The target is an XRE family transcriptional regulator from Paenibacillus.

Target sequence: MYFSRGRSLLKVRLKERGIKQAELARRTGISRQMISQYANNKSSMSVEVMKTISYVLGCHMEDLYQWERHNKE

Starting antibody Fv, with each chain numbered sequentially: VH: QVQLQQSGPELVRPGVSVKISCKGSGHNFEFSTLHWVRQSHVKSLEWIGVINLLIGETNYNQRFKGKATMTVDKSSSTAYLELARLTSEDSAIYYCSRSHENIDTYENYWGQGTTLTVSS VL: DIMLTQSPLSLPVSLGDQASISCRSSQGFLDSDDDNFLEWYLQKPGQSPKLLIYKTSERFSGVPDRFSGSGSGTDFILKISRVEAEDLGVYYCFQTLEMPYTFGGGTKLEIK

The predicted pose of the binder on its target:
């Protein structure tokens, strides 16, 4: 059994807080292009990026992805 | 209250490098983003770049790529700006500025500035 | 790069006057939801810049209510309803919509 990252939930977390990607970029020092890539699942967030973003948004790191459980595969 | 303490003024000759420090105090300094900005008489305020102090990720203004290098020492809560191959055009006051820690607060702190003079 | 053009470059006033400082961007913050990325700073002689306004119109903690910011799209204004001696200095606008982040060229508020 293991878990993998599914759909990025970054857009959902941003919408819940009323925050635009550009504001997240400004608060994190991560470029707007990279924030967009994370939001659209074009790039994977590292653990440190997940910690940084979840800290700014006031959520847990695991809330940034829809995790998928895999059994016996 | 968080304070940013910068290293003292530098008087250097052209062609050398210099490393300016910005020491933070207060809770959760390493969870901040730190901007470097310079101010010259000719060009006024110029944004050099930003470093995320937790992950070490940097984003530079293209005009300063190859000139500036931003780093952080987490253990001492000190960020650094290294400037290479100095010319008189690099003579300016260099500031570090700390932005927000989280969504609930809007914080903005500036160091006192570090004057760099590159003599002709 | 987004260029910010401030006007006027110098604004001579008498104490008690109303002052208006303009900042115009070379690219629109065209989505109304993107208007929240302009900041205003005051730099007094010998000091670091100090934040006055963020998100176009929000006063930073401790900033008097005689300061107000407004604007959208490409046109942004800082107003000071009654200029006091402590308000003298150079005002800068600053955008954080797109890297590289950029400052306006500054507006010096000075006594006539």
């Amino acid at each position: 059994m293991y878990f993998s990252r599914g759909r990025s939930l970054l857009k959902v977390r941003l919408k819940e807080r009323g925050i635009k990607q550009a504001e997240l970029a400004r608060r994190t020092g991560i470029s707007r292009q990279m924030i967009s890539q994370y939001a659209n699942n074009k790039s994977s967030m590292s653990v440190e990026v997940m910690k940084t973003i979840s800290y700014v948004l006031g959520c847990h790191m695991e809330d940034l992805y829809q995790w998928e459980r895999h059994n016996k595969e | 209250q968080v304070q940013l303490q910068q290293s003292g003024p530098e008087l250097v000759r052209p062609g050398v490098s210099v490393k300016i420090s910005c020491k933070g105090s207060g809770h959760n300094f390493e969870f901040s983003t730190l901007h470097w900005v310079r101010q010259s008489h000719v060009k006024s305020l110029e944004w050099i770049g930003v470093i995320n102090l937790l992950i070490g990720e940097t984003n530079y203004n293209q005009r300063f790529k190859g000139k500036a290098t931003m780093t952080v020492d987490k253990s001492s809560s000190t960020a650094y700006l290294e400037l290479a191959r100095l010319t008189s055009e690099d003579s300016a006051i260099y500031y570090c500025s700390r932005s927000h820690e989280n969504i609930d607060t809007y914080e903005n702190y500036w160091g006192q500035g570090t004057t760099l003079t590159v003599s002709s | 790069d987004i260029m910010l053009t401030q006007s006027p470059l110098s604004l001579p006033v008498s104490l008690g006057d109303q002052a208006s400082i303009s900042c115009r961007s070379s690219q629109g913050f065209l989505d109304s939801d993107d208007d929240n990325f302009l900041e205003w700073y005051l730099q007094k002689p010998g000091q670091s810049p100090k934040l006055l306004i963020y998100k176009t119109s929000e006063r930073f903690s401790g900033v008097p209510d005689r300061f107000s910011g407004s604007g959208s799209g490409t046109d942004f204004i800082l107003k000071i309803s009654r200029v006091e001696a402590e308000d003298l200095g150079v005002y800068y606008c600053f955008q954080t919509l797109e890297m590289p982040y950029t400052f306006g060229g500054g507006t010096k508020l000075e006594i006539k």

All structures and outcomes here are computed predictions, and none has been measured in the laboratory.

## Trial 1: light-chain Leu97 and Met99

In CDR-L3, Leu97 grazes the target's Ala22 and Arg32, while Met99 rests against its Gly29 and Ser31. What happens to predicted binding if we change leucine 97 to glutamine and methionine 99 to threonine?

Result: It gets weaker, and no reliable pose emerges. Losing nonpolar packing may be the cause, but the two substitutions cannot be judged separately.

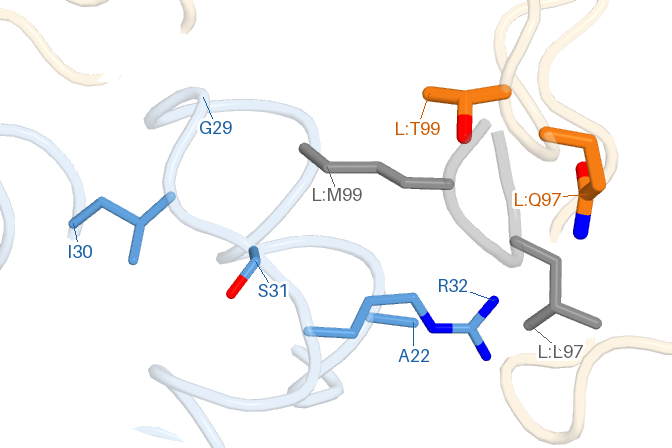
Light-chain leucine 97 to glutamine and methionine 99 to threonine near target Ala22, Gly29, Ser31 and Arg32, with old side chains gray, new ones orange and target residues blue. Here and below, any dashes link polar atoms that lie close in one sampled model; the text goes by what most predictions agree on, which may be fewer bonds.

## Trial 2: heavy-chain His100

His100, in CDR-H3, makes no consistent contact with the target. Is histidine 100 to asparagine predicted to be beneficial, detrimental or neutral?

Result: Beneficial, and this design becomes the current lead. Asn100 has no consistent contact either, but other heavy-chain residues gain some. Thr33 hydrogen-bonds to the backbone of target Thr28, His35 hydrogen-bonds to target Arg26, and Leu54 packs against target Thr52. The smaller side chain may let the surrounding loops settle closer.

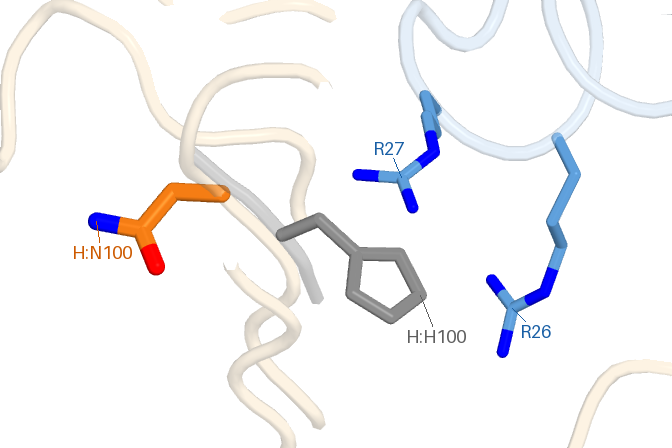
Heavy-chain histidine 100 to asparagine, with target Arg26 and Arg27.

## Trial 3: heavy-chain Leu54

Leu54, in CDR-H2, lies against the target's helical Lys51 and Thr52. Should leucine 54 to phenylalanine be avoided?

Result: Not necessarily; it is predicted to be neutral, so the current lead stays. The ring touches target Glu48 and Lys51, while heavy-chain Phe31 loses its contact with target Tyr55. The extra bulk seems merely to trade one contact for another.

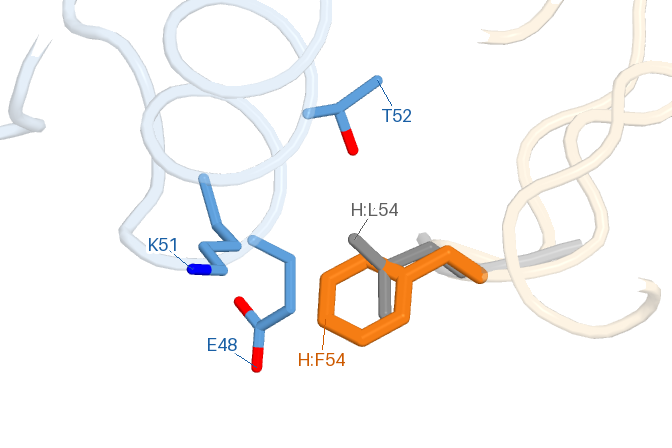
Heavy-chain leucine 54 to phenylalanine, with target Glu48, Lys51 and Thr52.

## Trial 4: heavy-chain Ile55

Ile55, also in CDR-H2, nestles among the target's Ile30, Glu48, Val49 and Thr52. How does predicted binding respond to isoleucine 55 to glutamate?

Result: It gets much weaker, and the complex cannot be modelled with confidence. A carboxylate is probably costly to bury in this largely nonpolar patch, especially beside the target's negative Glu48.

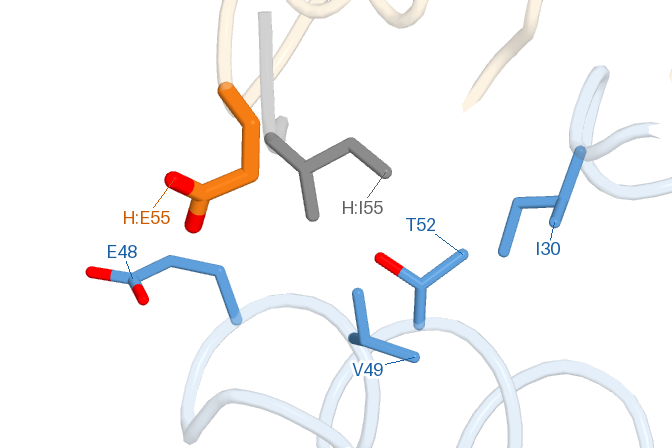
Heavy-chain isoleucine 55 to glutamate, laid onto the earlier design's pose, with target Ile30, Glu48, Val49 and Thr52.

## Trial 5: heavy-chain Tyr106

Tyr106, in CDR-H3, leans on the target's Arg27. Which label fits the predicted effect of tyrosine 106 to serine: beneficial, detrimental or neutral?

Result: Neutral, and it is not kept. Serine makes no lasting contact, and light-chain Asp34 leaves target Lys20. However, heavy-chain Ile103 now packs against Arg27, which may make up for the missing ring.

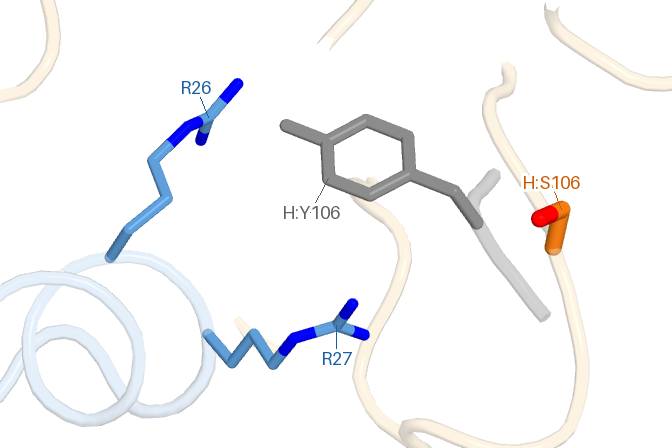
Heavy-chain tyrosine 106 to serine, with target Arg26 and Arg27.

## Trial 6: heavy-chain Thr33

Thr33, in CDR-H1, touches the target's Thr28 and hydrogen-bonds to the backbone of both Arg27 and Thr28. Is threonine 33 to glutamate a substitution to avoid?

Result: Not necessarily; predicted binding is about the same, and the current lead stands. The antibody adopts a different pose, in which Glu33 packs against and hydrogen-bonds to target Ser31. The tie therefore does not show that glutamate fits where threonine sat.

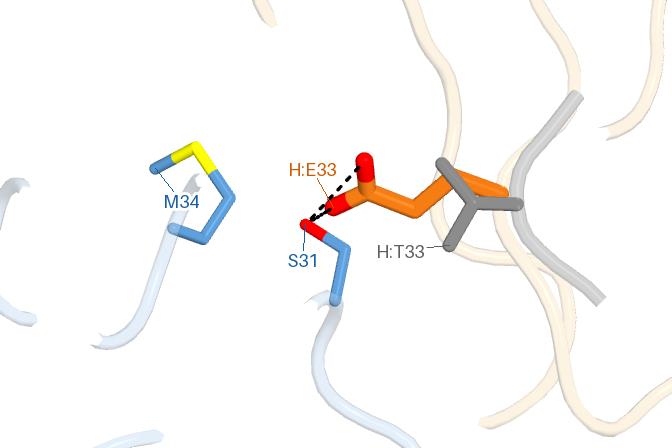
Heavy-chain threonine 33 to glutamate, with the old binder laid onto the new pose and target Ser31 and Met34 drawn.

## Trial 7: heavy-chain His35 and Asn102

His35, in CDR-H1, hydrogen-bonds to the target's Arg26, and the backbone of Asn102, in CDR-H3, bonds to its Arg27. What happens to predicted binding with histidine 35 to glutamate plus asparagine 102 to tyrosine?

Result: It weakens. Glu35 forms a salt bridge with Arg26, but Tyr102 has no stable contact. Heavy-chain Thr33 loses both hydrogen bonds to the target backbone, and heavy-chain Ile103 leaves target Arg17. These losses may outweigh the new charge pair, though either substitution could be responsible.

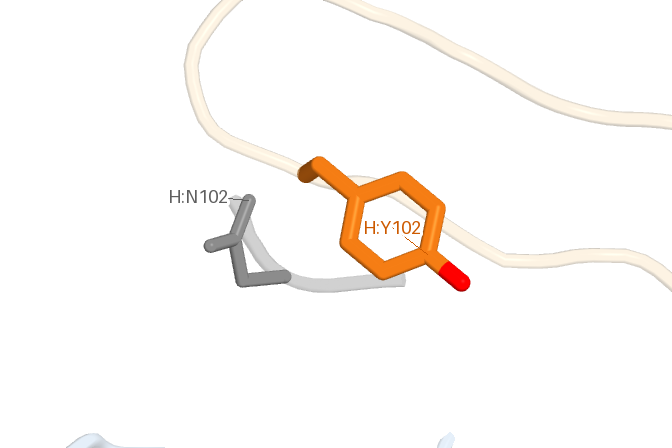
Heavy-chain asparagine 102 to tyrosine, with the old binder laid onto the new pose and no target residue near enough to draw.

## Trial 8: light-chain Glu39

Glu39, in CDR-L1, forms a salt bridge with the target's Arg26. Would you expect glutamate 39 to glutamine to be beneficial, detrimental or neutral?

Result: Detrimental, by prediction. Gln39 no longer holds Arg26. Light-chain Phe37 gains a contact with target Glu23, but heavy-chain His35 and Thr33 lose their hydrogen bonds to the target. Since glutamine is similar in shape but uncharged, the charge probably anchors Arg26 and steadies the nearby bonds.

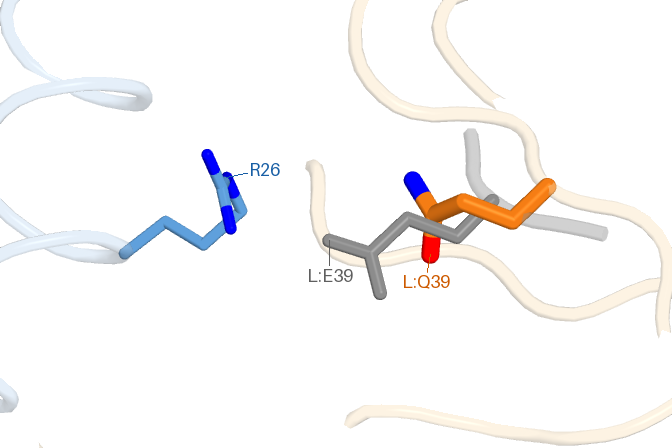
Light-chain glutamate 39 to glutamine, with target Arg26.

## Trial 9: light-chain Phe37 and Glu98

In the current lead, Phe37 of CDR-L1 has no consistent target contact, and Glu98 of CDR-L3 forms a salt bridge with target Arg32. Should we avoid combining phenylalanine 37 to glutamine with glutamate 98 to aspartate?

Result: No, the pair boosts predicted binding, and both substitutions enter the current lead. Gln37 packs against the target's Ala22 and Glu23, while the shorter Asp98 only brushes Arg32. A flexible side chain may fit this helix face better than a ring, but neither substitution can be credited alone.

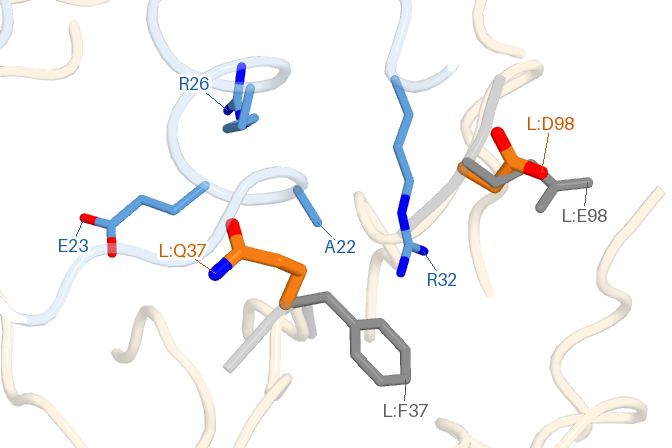
Light-chain phenylalanine 37 to glutamine and glutamate 98 to aspartate, with target Ala22, Glu23, Arg26 and Arg32.

## Trial 10: heavy-chain Thr33 and light-chain Thr96

Heavy-chain Thr33 sits against the target's Thr28, and light-chain Thr96, in CDR-L3, against its Arg26. What becomes of predicted binding if we change threonine 33 to aspartate and threonine 96 to proline?

Result: It falls sharply, leaving no dependable pose. Aspartate may sit poorly near the target's backbone carbonyls, or proline may distort CDR-L3. This trial cannot separate the two.

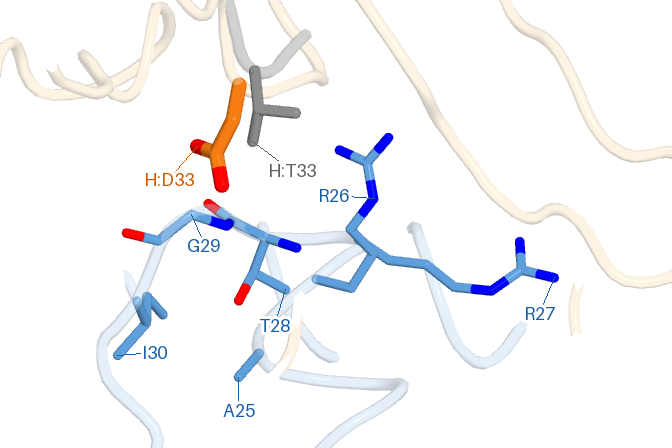
Heavy-chain threonine 33 to aspartate, laid onto the earlier design's pose, with target Ala25 through Ile30.

## Trial 11: light-chain Gln37 and Glu39

Gln37 contacts the target's Ala22 and Glu23, and Glu39 pairs with its Arg26. Is glutamine 37 to tyrosine, together with glutamate 39 to glutamine, predicted to be beneficial, detrimental or neutral?

Result: Strongly detrimental, with no trustworthy pose. Removing the charge at 39 already hurt in trial 8, so it probably contributes. The bulky tyrosine may add to the damage, but it is not tested alone.

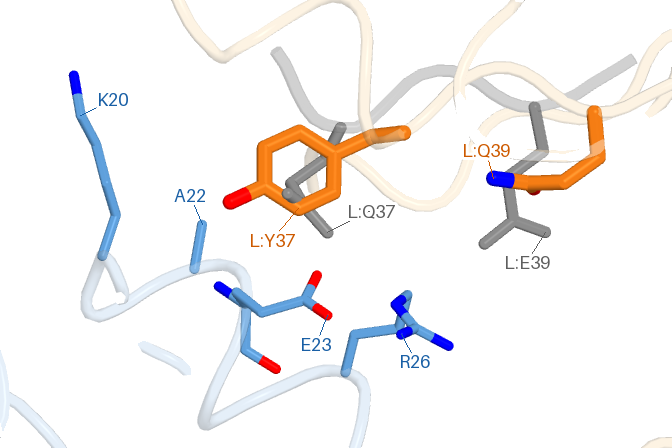
Light-chain glutamine 37 to tyrosine and glutamate 39 to glutamine, with target Lys20, Ala22, Glu23 and Arg26.

## Trial 12: light-chain Gln37

Gln37 still lies on the target helix at Ala22 and Glu23. Should glutamine 37 to proline be avoided?

Result: Yes, predicted binding drops steeply, and the pose becomes uncertain. Proline restricts the backbone and removes its amide hydrogen, so it may reshape CDR-L1 close to light-chain Glu39.

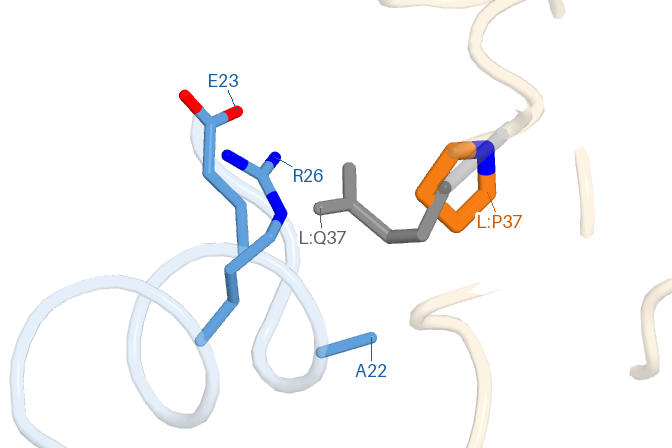
Light-chain glutamine 37 to proline, with target Ala22, Glu23 and Arg26.

## Trial 13: heavy-chain Ser99

Ser99, in CDR-H3, just reaches the target's Arg26. What happens to predicted binding if we go with serine 99 to histidine?

Result: Very little, and serine stays. His99 packs against Arg26 and hydrogen-bonds to it, but heavy-chain Asn28 loses a hydrogen bond to target Tyr55. The gain and loss may cancel.

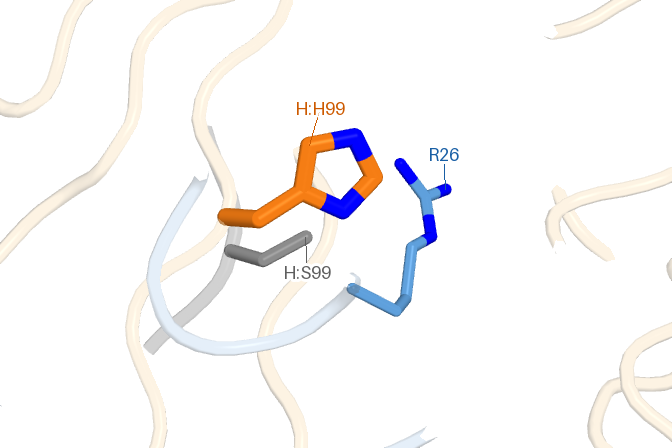
Heavy-chain serine 99 to histidine, with target Arg26.

## Trial 14: light-chain Phe94

Phe94, in CDR-L3, has only slight contact with the target's Arg26. How would you label phenylalanine 94 to aspartate: beneficial, detrimental or neutral?

Result: It is predicted to be detrimental. Despite its charge, Asp94 makes no stable contact with the target. Arg26 gains a hydrogen bond from heavy-chain Tyr106 and loses the one from heavy-chain His35. The ring may help shape the pocket around this arginine.

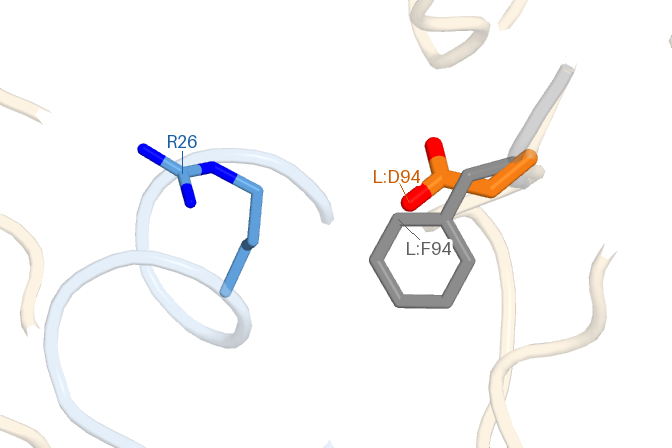
Light-chain phenylalanine 94 to aspartate, with target Arg26.

## Trial 15: light-chain Tyr101

Tyr101, in CDR-L3, skims the target's Ala25 and Arg26. Is it best to avoid tyrosine 101 to glutamate?

Result: Yes, predicted binding drops greatly, and no convincing pose remains. Such light contacts do not explain so large a loss. The ring may support the loop or the junction between the antibody chains.

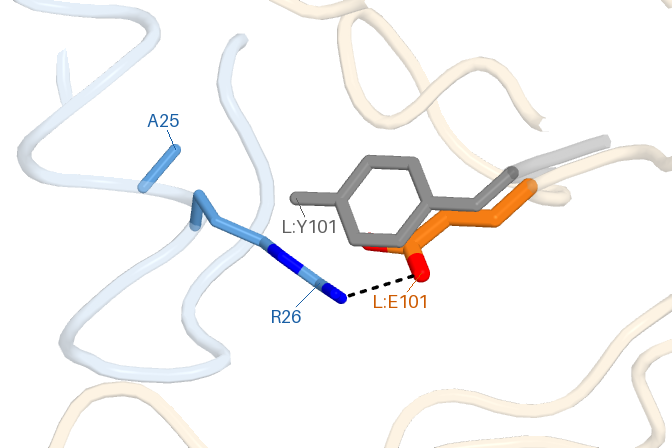
Light-chain tyrosine 101 to glutamate, with target Ala25 and Arg26.

## Trial 16: light-chain Gln37

The current lead retains Gln37 against the target's Ala22 and Glu23. What does glutamine 37 to leucine do to predicted binding?

Result: It is roughly unchanged, so glutamine remains. Leu37 touches the same two residues, suggesting that packing matters more here than glutamine's polar amide.

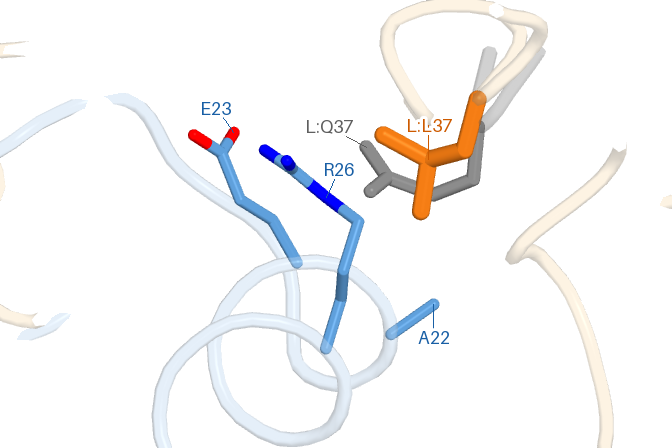
Light-chain glutamine 37 to leucine, with target Ala22, Glu23 and Arg26.

## Trial 17: heavy-chain Glu101

Glu101, in CDR-H3, makes glancing contact with the target's Arg27, Tyr55 and Val56. Is glutamate 101 to methionine predicted to be beneficial, detrimental or neutral?

Result: Strongly beneficial, and this design becomes the current lead. Met101 packs against Tyr55 and Val56, a nonpolar surface that probably suits it much better than a carboxylate. On the heavy chain, Asn100 now hydrogen-bonds to target Arg27 through both backbone and side chain, and Asn52 bonds to target Thr52. These gains appear to outweigh the loss of Asn28's bond to target Tyr55 and of Ile55's contacts with target Ile30 and Val49.

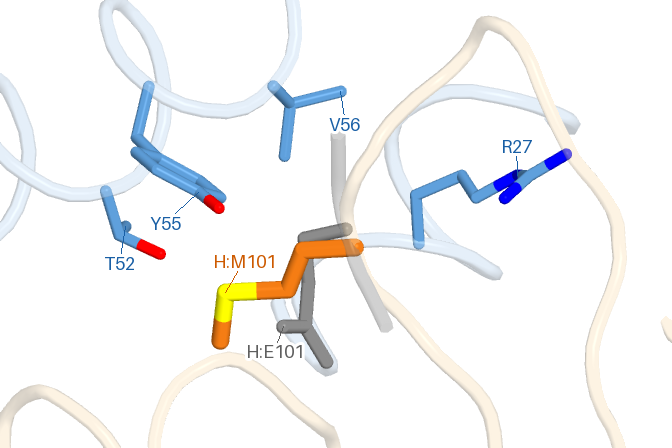
Heavy-chain glutamate 101 to methionine, with target Arg27, Thr52, Tyr55 and Val56.

## The final design

The best design overall comes from trial 17. It carries heavy-chain Asn100 and Met101 with light-chain Gln37 and Asp98. It is predicted to bind far better than the starting antibody, and its interface is modelled with confidence.

Final sequence: VH: QVQLQQSGPELVRPGVSVKISCKGSGHNFEFSTLHWVRQSHVKSLEWIGVINLLIGETNYNQRFKGKATMTVDKSSSTAYLELARLTSEDSAIYYCSRSNMNIDTYENYWGQGTTLTVSS VL: DIMLTQSPLSLPVSLGDQASISCRSSQGFLDSDDDNQLEWYLQKPGQSPKLLIYKTSERFSGVPDRFSGSGSGTDFILKISRVEAEDLGVYYCFQTLDMPYTFGGGTKLEIK

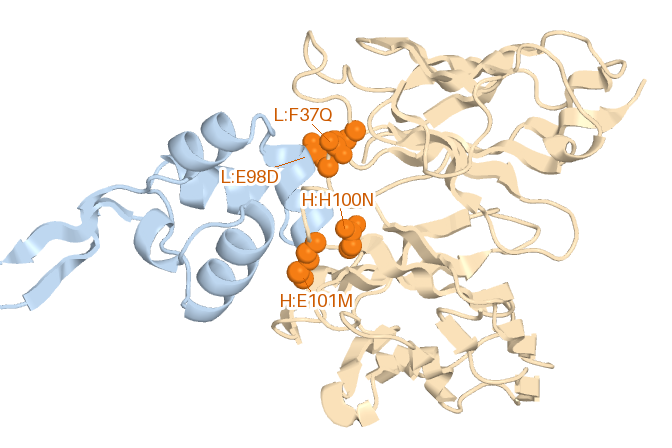
The whole final complex, with the target pale blue, the binder pale orange and side chains that differ from the start as orange spheres.

## What this target wants

The predictions favor nonpolar side chains along the target helix running from Glu48 to Val56. On the heavy chain, that means methionine at 101, isoleucine at 55 and leucine or phenylalanine at 54, with Phe31 against target Tyr55.

The target's arginines call for well-placed polar partners. Arg26 is held by negatively charged light-chain Glu39 and by heavy-chain His35. Arg27 bonds to heavy-chain Asn100 and the CDR-H3 backbone, and Arg32 pairs with light-chain Asp98 in the final model. Nearby, light-chain Lys55 balances target Glu23, and heavy-chain Asn52 and Asn59 bond to the backbone of target Thr28 and Gly29. Light-chain position 37 accepts a medium-sized glutamine or leucine.

The predictions argue against glutamate at heavy-chain 55 or 101, proline at light-chain 37 and loss of the charge at light-chain 39. They also disfavor replacing the rings of light-chain Phe94 and Tyr101 with acids, even though both lie beside a target arginine.